Substitutions in a nanobody against glutaredoxin

The target was a glutaredoxin from Actinomycetota.

Target sequence: MLDPDRYDQQAIEIVFVTSPRCHFCRDASELLEDLGDPYALNVREVALESVEGVAIASRFRVPFPPVLLIDGNYFGHGRISRRKLTKALDAIVGAEVAK

Starting nanobody, numbered sequentially along the chain: QVQLVESGGGSVQAGGSLRLSCAASGRTFSIYHMAWFRQAPGKERENVAVINVRDGSAYYAESVKGRFTISRDNAKNTVYLQMNSLKPEDTAVYYCAADVYSDDGDDDDDGIAYWGQGTQVTVSS

Structure prediction before any mutation:
Amino acid sequence: MLDPDRYDQQAIEIVFVTSPRCHFCRDASELLEDLGDPYALNVREVALESVEGVAIASRFRVPFPPVLLIDGNYFGHGRISRRKLTKALDAIVGAEVAK
Amino acid sequence: QVQLVESGGGSVQAGGSLRLSCAASGRTFSIYHMAWFRQAPGKERENVAVINVRDGSAYYAESVKGRFTISRDNAKNTVYLQMNSLKPEDTAVYYCAADVYSDDGDDDDDGIAYWGQGTQVTVSS
Repeated sequence: MLDPDRYDQQAIEIVFVTSPRCHFCRDASELLEDLGDPYALNVREVALESVEGVAIASRFRVPFPPVLLIDGNYFGHGRISRRKLTKALDAIVGAEVAK
Repeated sequence: QVQLVESGGGSVQAGGSLRLSCAASGRTFSIYHMAWFRQAPGKERENVAVINVRDGSAYYAESVKGRFTISRDNAKNTVYLQMNSLKPEDTAVYYCAADVYSDDGDDDDDGIAYWGQGTQVTVSS
């Protein structure tokens, strides 16, 4: 019997911390949009100056937007690499398939 | 590689002022942001201020807004934290951090956060 909870649980949770005058934020946003088709992504944008943004910057010690978390874990910041992000997402998908 | 050296820490009475400096030096690099963090004994390190060094825009933790000002002197590769109206709860080790990118042409890499050694600020009541 298939696990009924898997119908909507394949999405990968992305937290995307930004600021208004962020040097790399547009490029990262476009990358996330492009990857939204080949991957099931739930992207939540968080302002760096918000209470949550400050907490993320303090917890991971990186107040350098954009900051990207994947499933609650720090992935990278600033100039986000398509190659590295795709590799990380593939590893997540591969781990799900292997189960 | 990049080195960050903080200075300007010390002891002051509540209501006083201090100005911290952080000088960045090293080989070919690009920096887009610099930040100040602080860590009080028994507490987590927290972000205090960040500056986009390209356009001068700055952000502050709510606890220091209106009292602290981050600024940069591009000619000296130095950032400052002007701390006014100091309170005992501002007592901490203050750390400088910078978002450093290599100039070696690998535009595909994330920046690397570099840290200073820290400078002690003590505010007595």

All structures and changes in binding described here were predicted by computer, not measured at the bench.

The first trial combined Y59→W, D109→T and G111→L in the nanobody, and predicted affinity fell sharply. Y59 had rested against target E49, while the two CDR3 residues had only grazed the target. The variant could not be placed reliably, leaving the cause unclear, and the starting nanobody remained the working design.

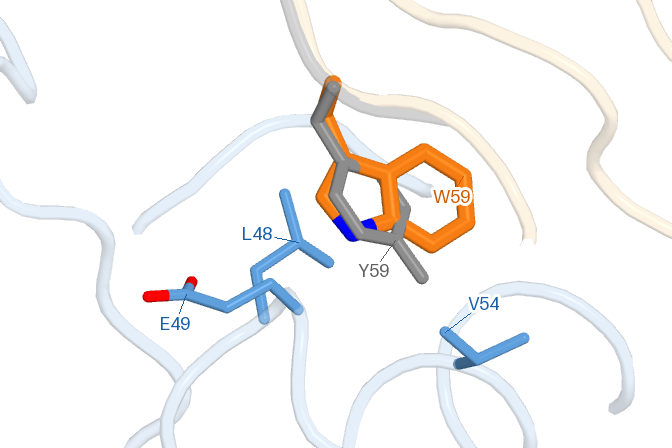
Y59→W overlaid on the earlier pose near target L48, E49 and V54, with the old side chain gray, the new one orange and target residues blue. In every panel, a dashed line is a polar contact in that particular model; the text follows the consensus of the predictions, so the two can differ.

D110→L alone was expected to reduce affinity greatly. The aspartate had lightly touched target H77, R79 and K84, and with leucine no dependable binding arrangement emerged. A bulky hydrocarbon may suit this polar, positively charged patch poorly.

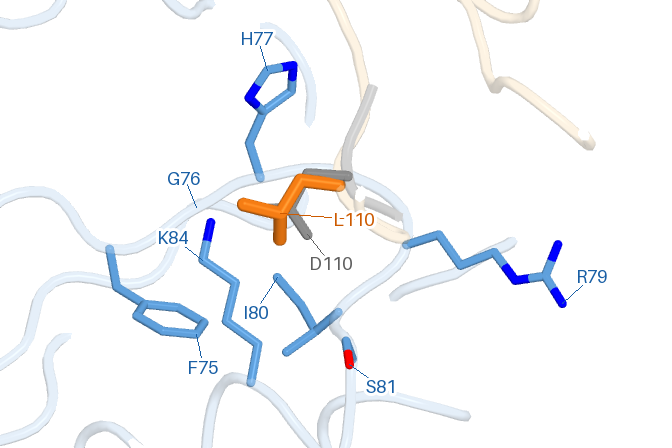
D110→L with target H77, R79, K84 and their neighbors.

Together, H33→Y, D55→Y and D110→S were expected to enhance affinity. In CDR1, Y33 kept the histidine's packing against target F64 and P65 and added a hydrogen bond to target S19. In CDR2, Y55 lay against target R21 in place of a salt bridge, while S110 made only slight contact. A larger ring at 33 plausibly filled its site better, though this trial could not apportion credit. All three substitutions entered the working design.

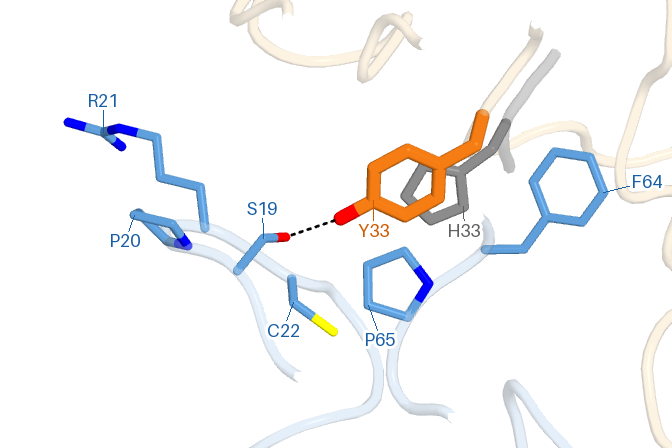
H33→Y with target S19 through C22, F64 and P65.

The next trial joined two reversions, Y55→D and S110→D, with G111→T, and predicted affinity dropped steeply. The aspartates formed salt bridges with target R21 and K84, and T111 met target H77 and hydrogen-bonded to the backbone of target R79. However, nanobody Y33, N52 and D108 lost hydrogen bonds. New local contacts can evidently come at a cost elsewhere, and the set was discarded.

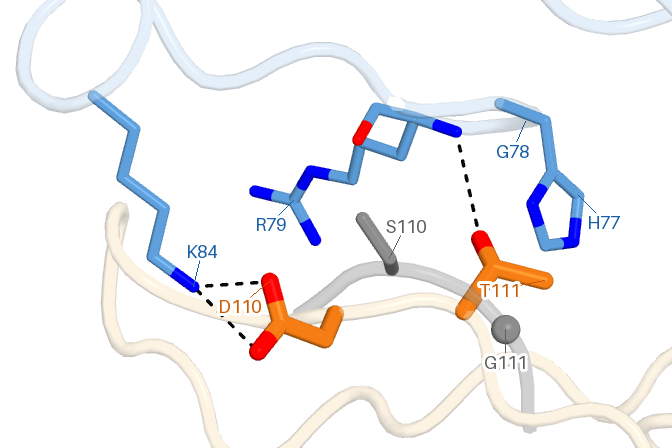
S110→D and G111→T with target H77, G78, R79 and K84.

Y33→I was expected to hurt binding badly. The tyrosine had reached target S19, F64 and P65, whereas the isoleucine variant had no convincing fit. A branched aliphatic chain probably could not replace a flat ring against phenylalanine and proline, and Y33 stayed.

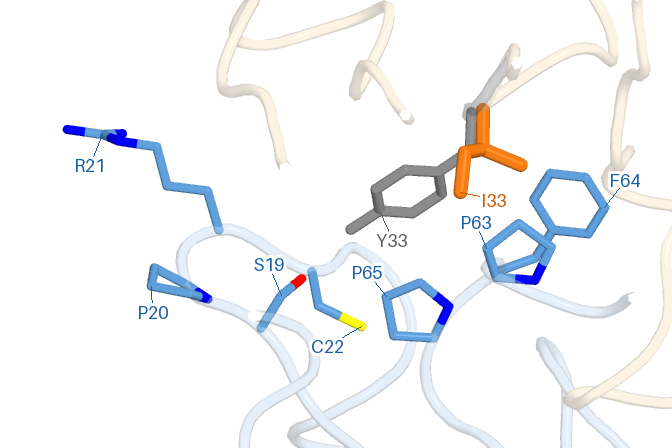
Y33→I overlaid on the earlier pose near target S19, F64 and P65.

With Y55→D, D99→E and S110→D, predicted affinity fell far below that of the working design. D99 in CDR3 had contacted target F64 and hydrogen-bonded to target H77. Glutamate's extra methylene might have spoiled that geometry, but with three changes and no reliable complex, this remained a guess.

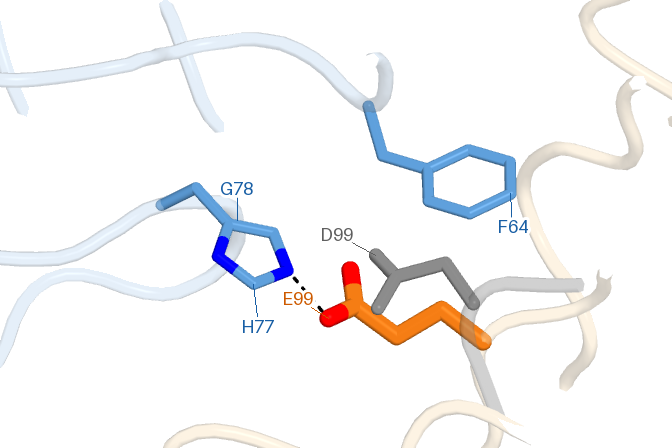
D99→E with target F64, H77 and G78.

Combining Y59→F, Y101→H and D108→L brought a large predicted loss of affinity. F59 kept contact with target L48 and E49 but left S19, and H101 stayed on target F24 while exchanging R79 for G78. L108 gave up the aspartate's polar bonds to target S81, R83 and K84. Any of these changes could have contributed, and none was kept.

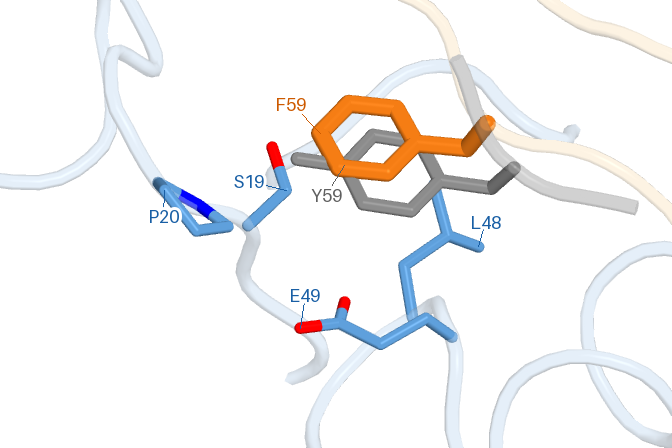
Y59→F with target S19, P20, L48 and E49.

Predicted affinity rose with A113→V in CDR3. Alanine had scarcely reached target F64, but valine packed against it, and nanobody V50 gained contact with the same ring. Two added methyl groups apparently filled spare room around this hydrophobic residue. V113 joined the working design.

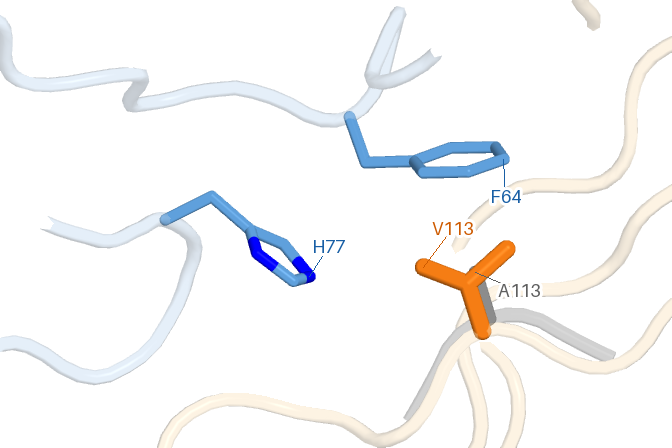
A113→V with target F64 and H77.

D108→G left predicted affinity about the same. The aspartate's salt bridge to target R83 and hydrogen bonds to target S81 and K84 gave way to a backbone hydrogen bond with target R79, and nanobody E44 paired with target R61. The old contacts were perhaps dispensable, or offset by the new ones. The working design kept D108.

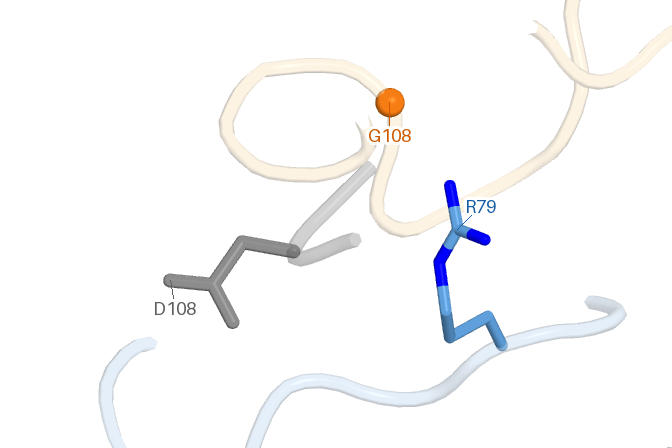
D108→G near target R79, with the earlier nanobody overlaid on the new pose.

At the same position, D108→I was expected to reduce affinity severely. Isoleucine only brushed target R79 and K84, retaining none of the aspartate's polar bonds. Since glycine had been tolerated, the likelier problem was the presence of a branched, nonpolar side chain in this polar loop. It was not adopted.

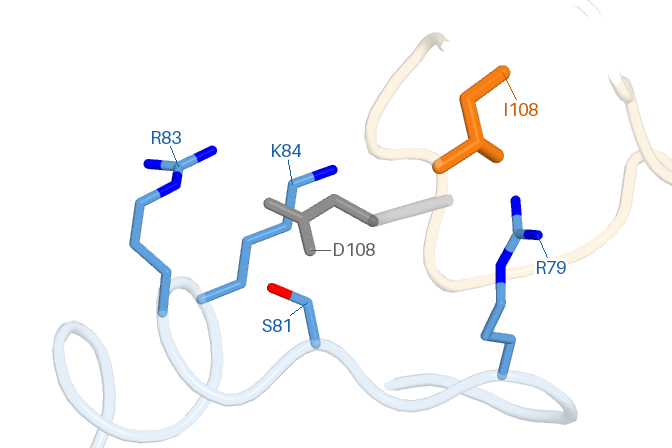
D108→I with target R79, S81, R83 and K84.

D108→E made no appreciable difference to predicted affinity. Glutamate preserved the salt bridge to target R83 but lost the hydrogen bonds to target S81 and K84, again suggesting that those bonds mattered little. Aspartate remained in place.

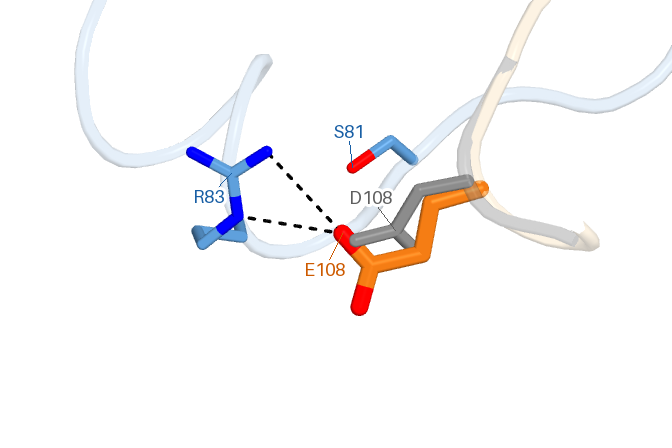
D108→E with target S81 and R83.

The trial of Y33→H, N52→L and S110→P was expected to hurt binding. H33 still lay against target F64 and P65 but lacked the bond to target S19. L52 lost a hydrogen bond to the backbone of target R21, as did P110 to that of target H77, since neither side chain has a polar group to offer. The effects could not be separated, and the working design stood.

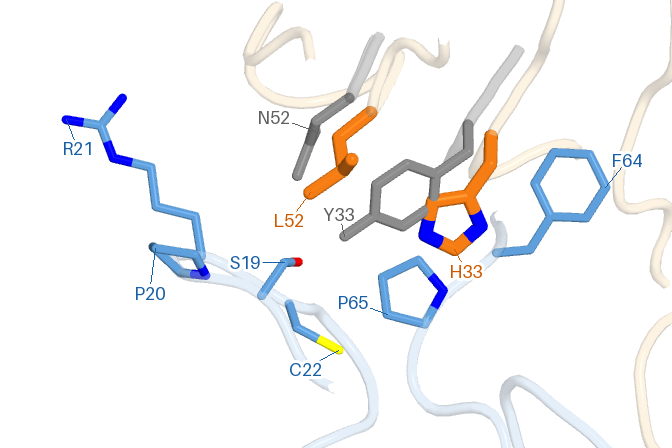
Y33→H and N52→L with target S19, R21, F64 and P65.

When Y55→D was tried alone, predicted affinity held steady. Packing against target R21 became a salt bridge, and the two seemed to serve about equally. This suggested that the earlier combinations involving position 55 owed their outcomes mainly to their other substitutions. Y55 was retained.

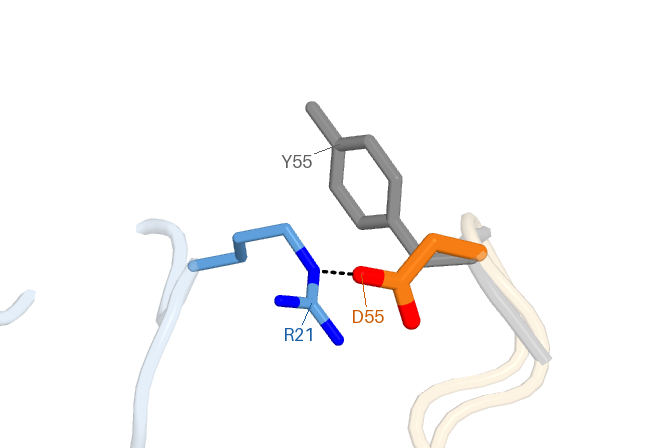
Y55→D with target R21.

D109→Y was expected neither to help nor to hurt. A salt bridge to target K84 and a backbone hydrogen bond to target R79 dwindled to glancing contacts. Such bonds may add little where water competes for them. The working design was unchanged.

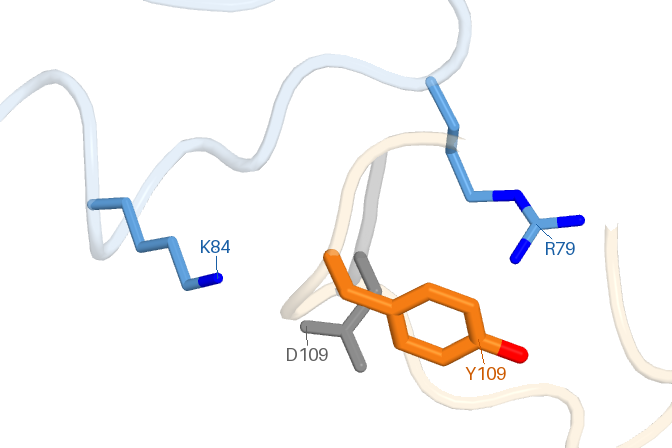
D109→Y with target R79 and K84.

A35→L, in CDR1, sent predicted affinity sharply down. Alanine already sat against target F64, and the leucine variant yielded no trustworthy complex. Unlike position 113, this site probably had no room to spare, so the larger side chain would have crowded the ring. A35 stayed.

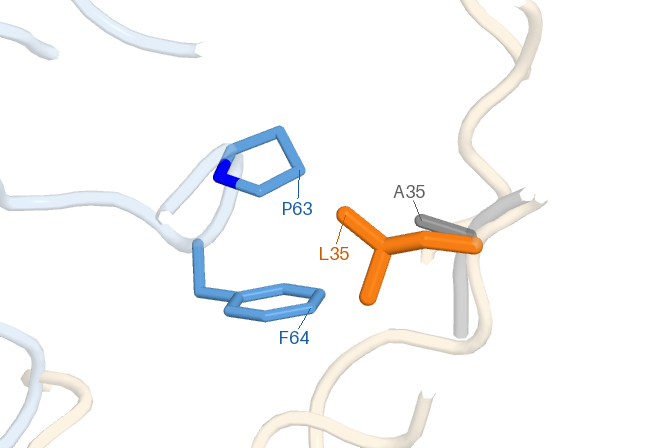
A35→L overlaid on the earlier pose near target P63 and F64.

Predicted affinity was essentially unchanged by Y59→L in CDR2. Leucine maintained the packing against target L48 and E49 while losing touch with target S19, so an aromatic ring seemed unnecessary here. The substitution was not carried forward.

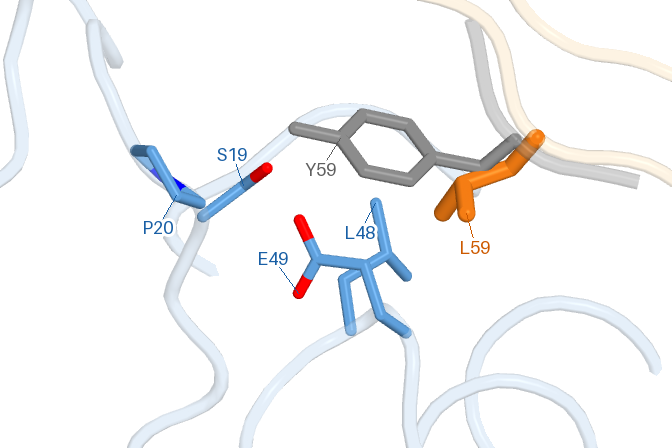
Y59→L with target S19, P20, L48 and E49.

S57→D, also in CDR2, was expected to help binding. Serine had made no consistent contact, whereas aspartate formed a salt bridge with target R21, against which nanobody Y55 still packed. Framework E44 also paired with target R61. An idle position had gained a complementary charge, which plausibly explained the benefit, and D57 entered the working design.

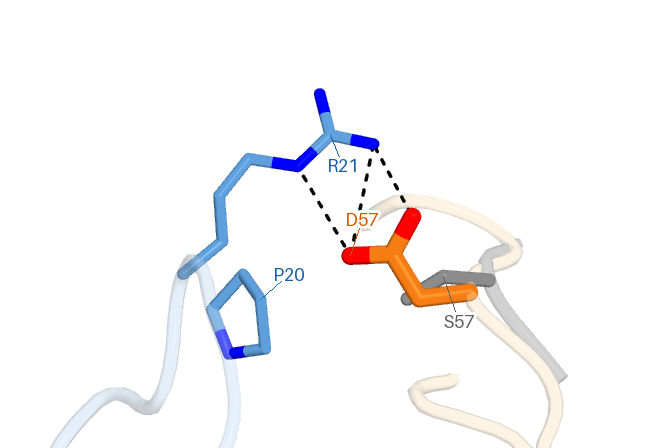
S57→D with target P20 and R21.

With Y33→F, predicted affinity stayed level. Phenylalanine lost the hydrogen bond to target S19, kept the packing against target F64 and P65, and added contact with target C22. The ring therefore appeared to matter more than its hydroxyl. Tyrosine was kept.

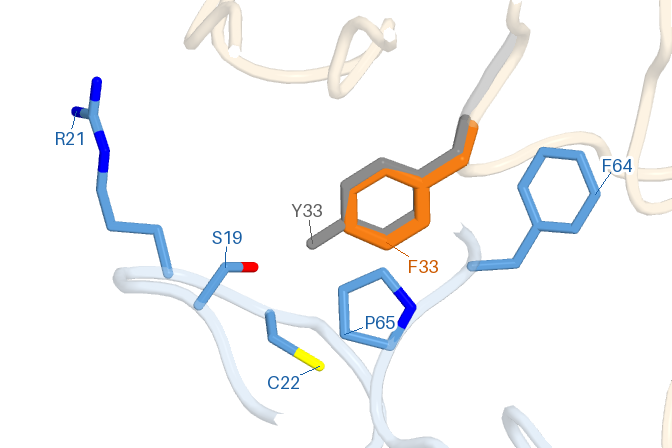
Y33→F with target S19, R21, C22, F64 and P65.

The best design overall carried H33→Y, D55→Y, S57→D, D110→S and A113→V. Its complex was modelled with confidence, and its predicted affinity was far above that of the starting nanobody.

Final sequence: QVQLVESGGGSVQAGGSLRLSCAASGRTFSIYYMAWFRQAPGKERENVAVINVRYGDAYYAESVKGRFTISRDNAKNTVYLQMNSLKPEDTAVYYCAADVYSDDGDDDDSGIVYWGQGTQVTVSS

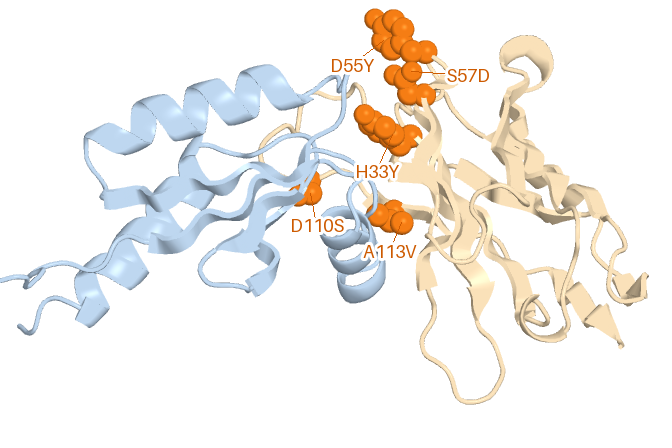
The whole final complex, with the target pale blue, the nanobody pale orange and the side chains that differ from the start as orange spheres.

Overall, the predictions favored a binder that closely enclosed the hydrophobic loop around target F64 and P65, using tyrosine or phenylalanine at 33, a small alanine at 35 and valine at 113, alongside V50 and D99. At target R21 they favored aspartate at binder position 57, with either tyrosine or aspartate at 55. Binder Y32 and Y101 covered target F24, and framework F37 and W115 met target R61, although none of these was tested alone. Serine at 110 and the hydrogen bond from N52 were supported only by combined trials.

The predictions were tolerant of leucine at binder position 59, glycine or glutamate at 108, and tyrosine at 109. They strongly disfavored replacing the ring at 33 with isoleucine, enlarging 35 to leucine, and placing a branched hydrophobic side chain at 108 or 110, beside the basic patch of target R79, R83 and K84.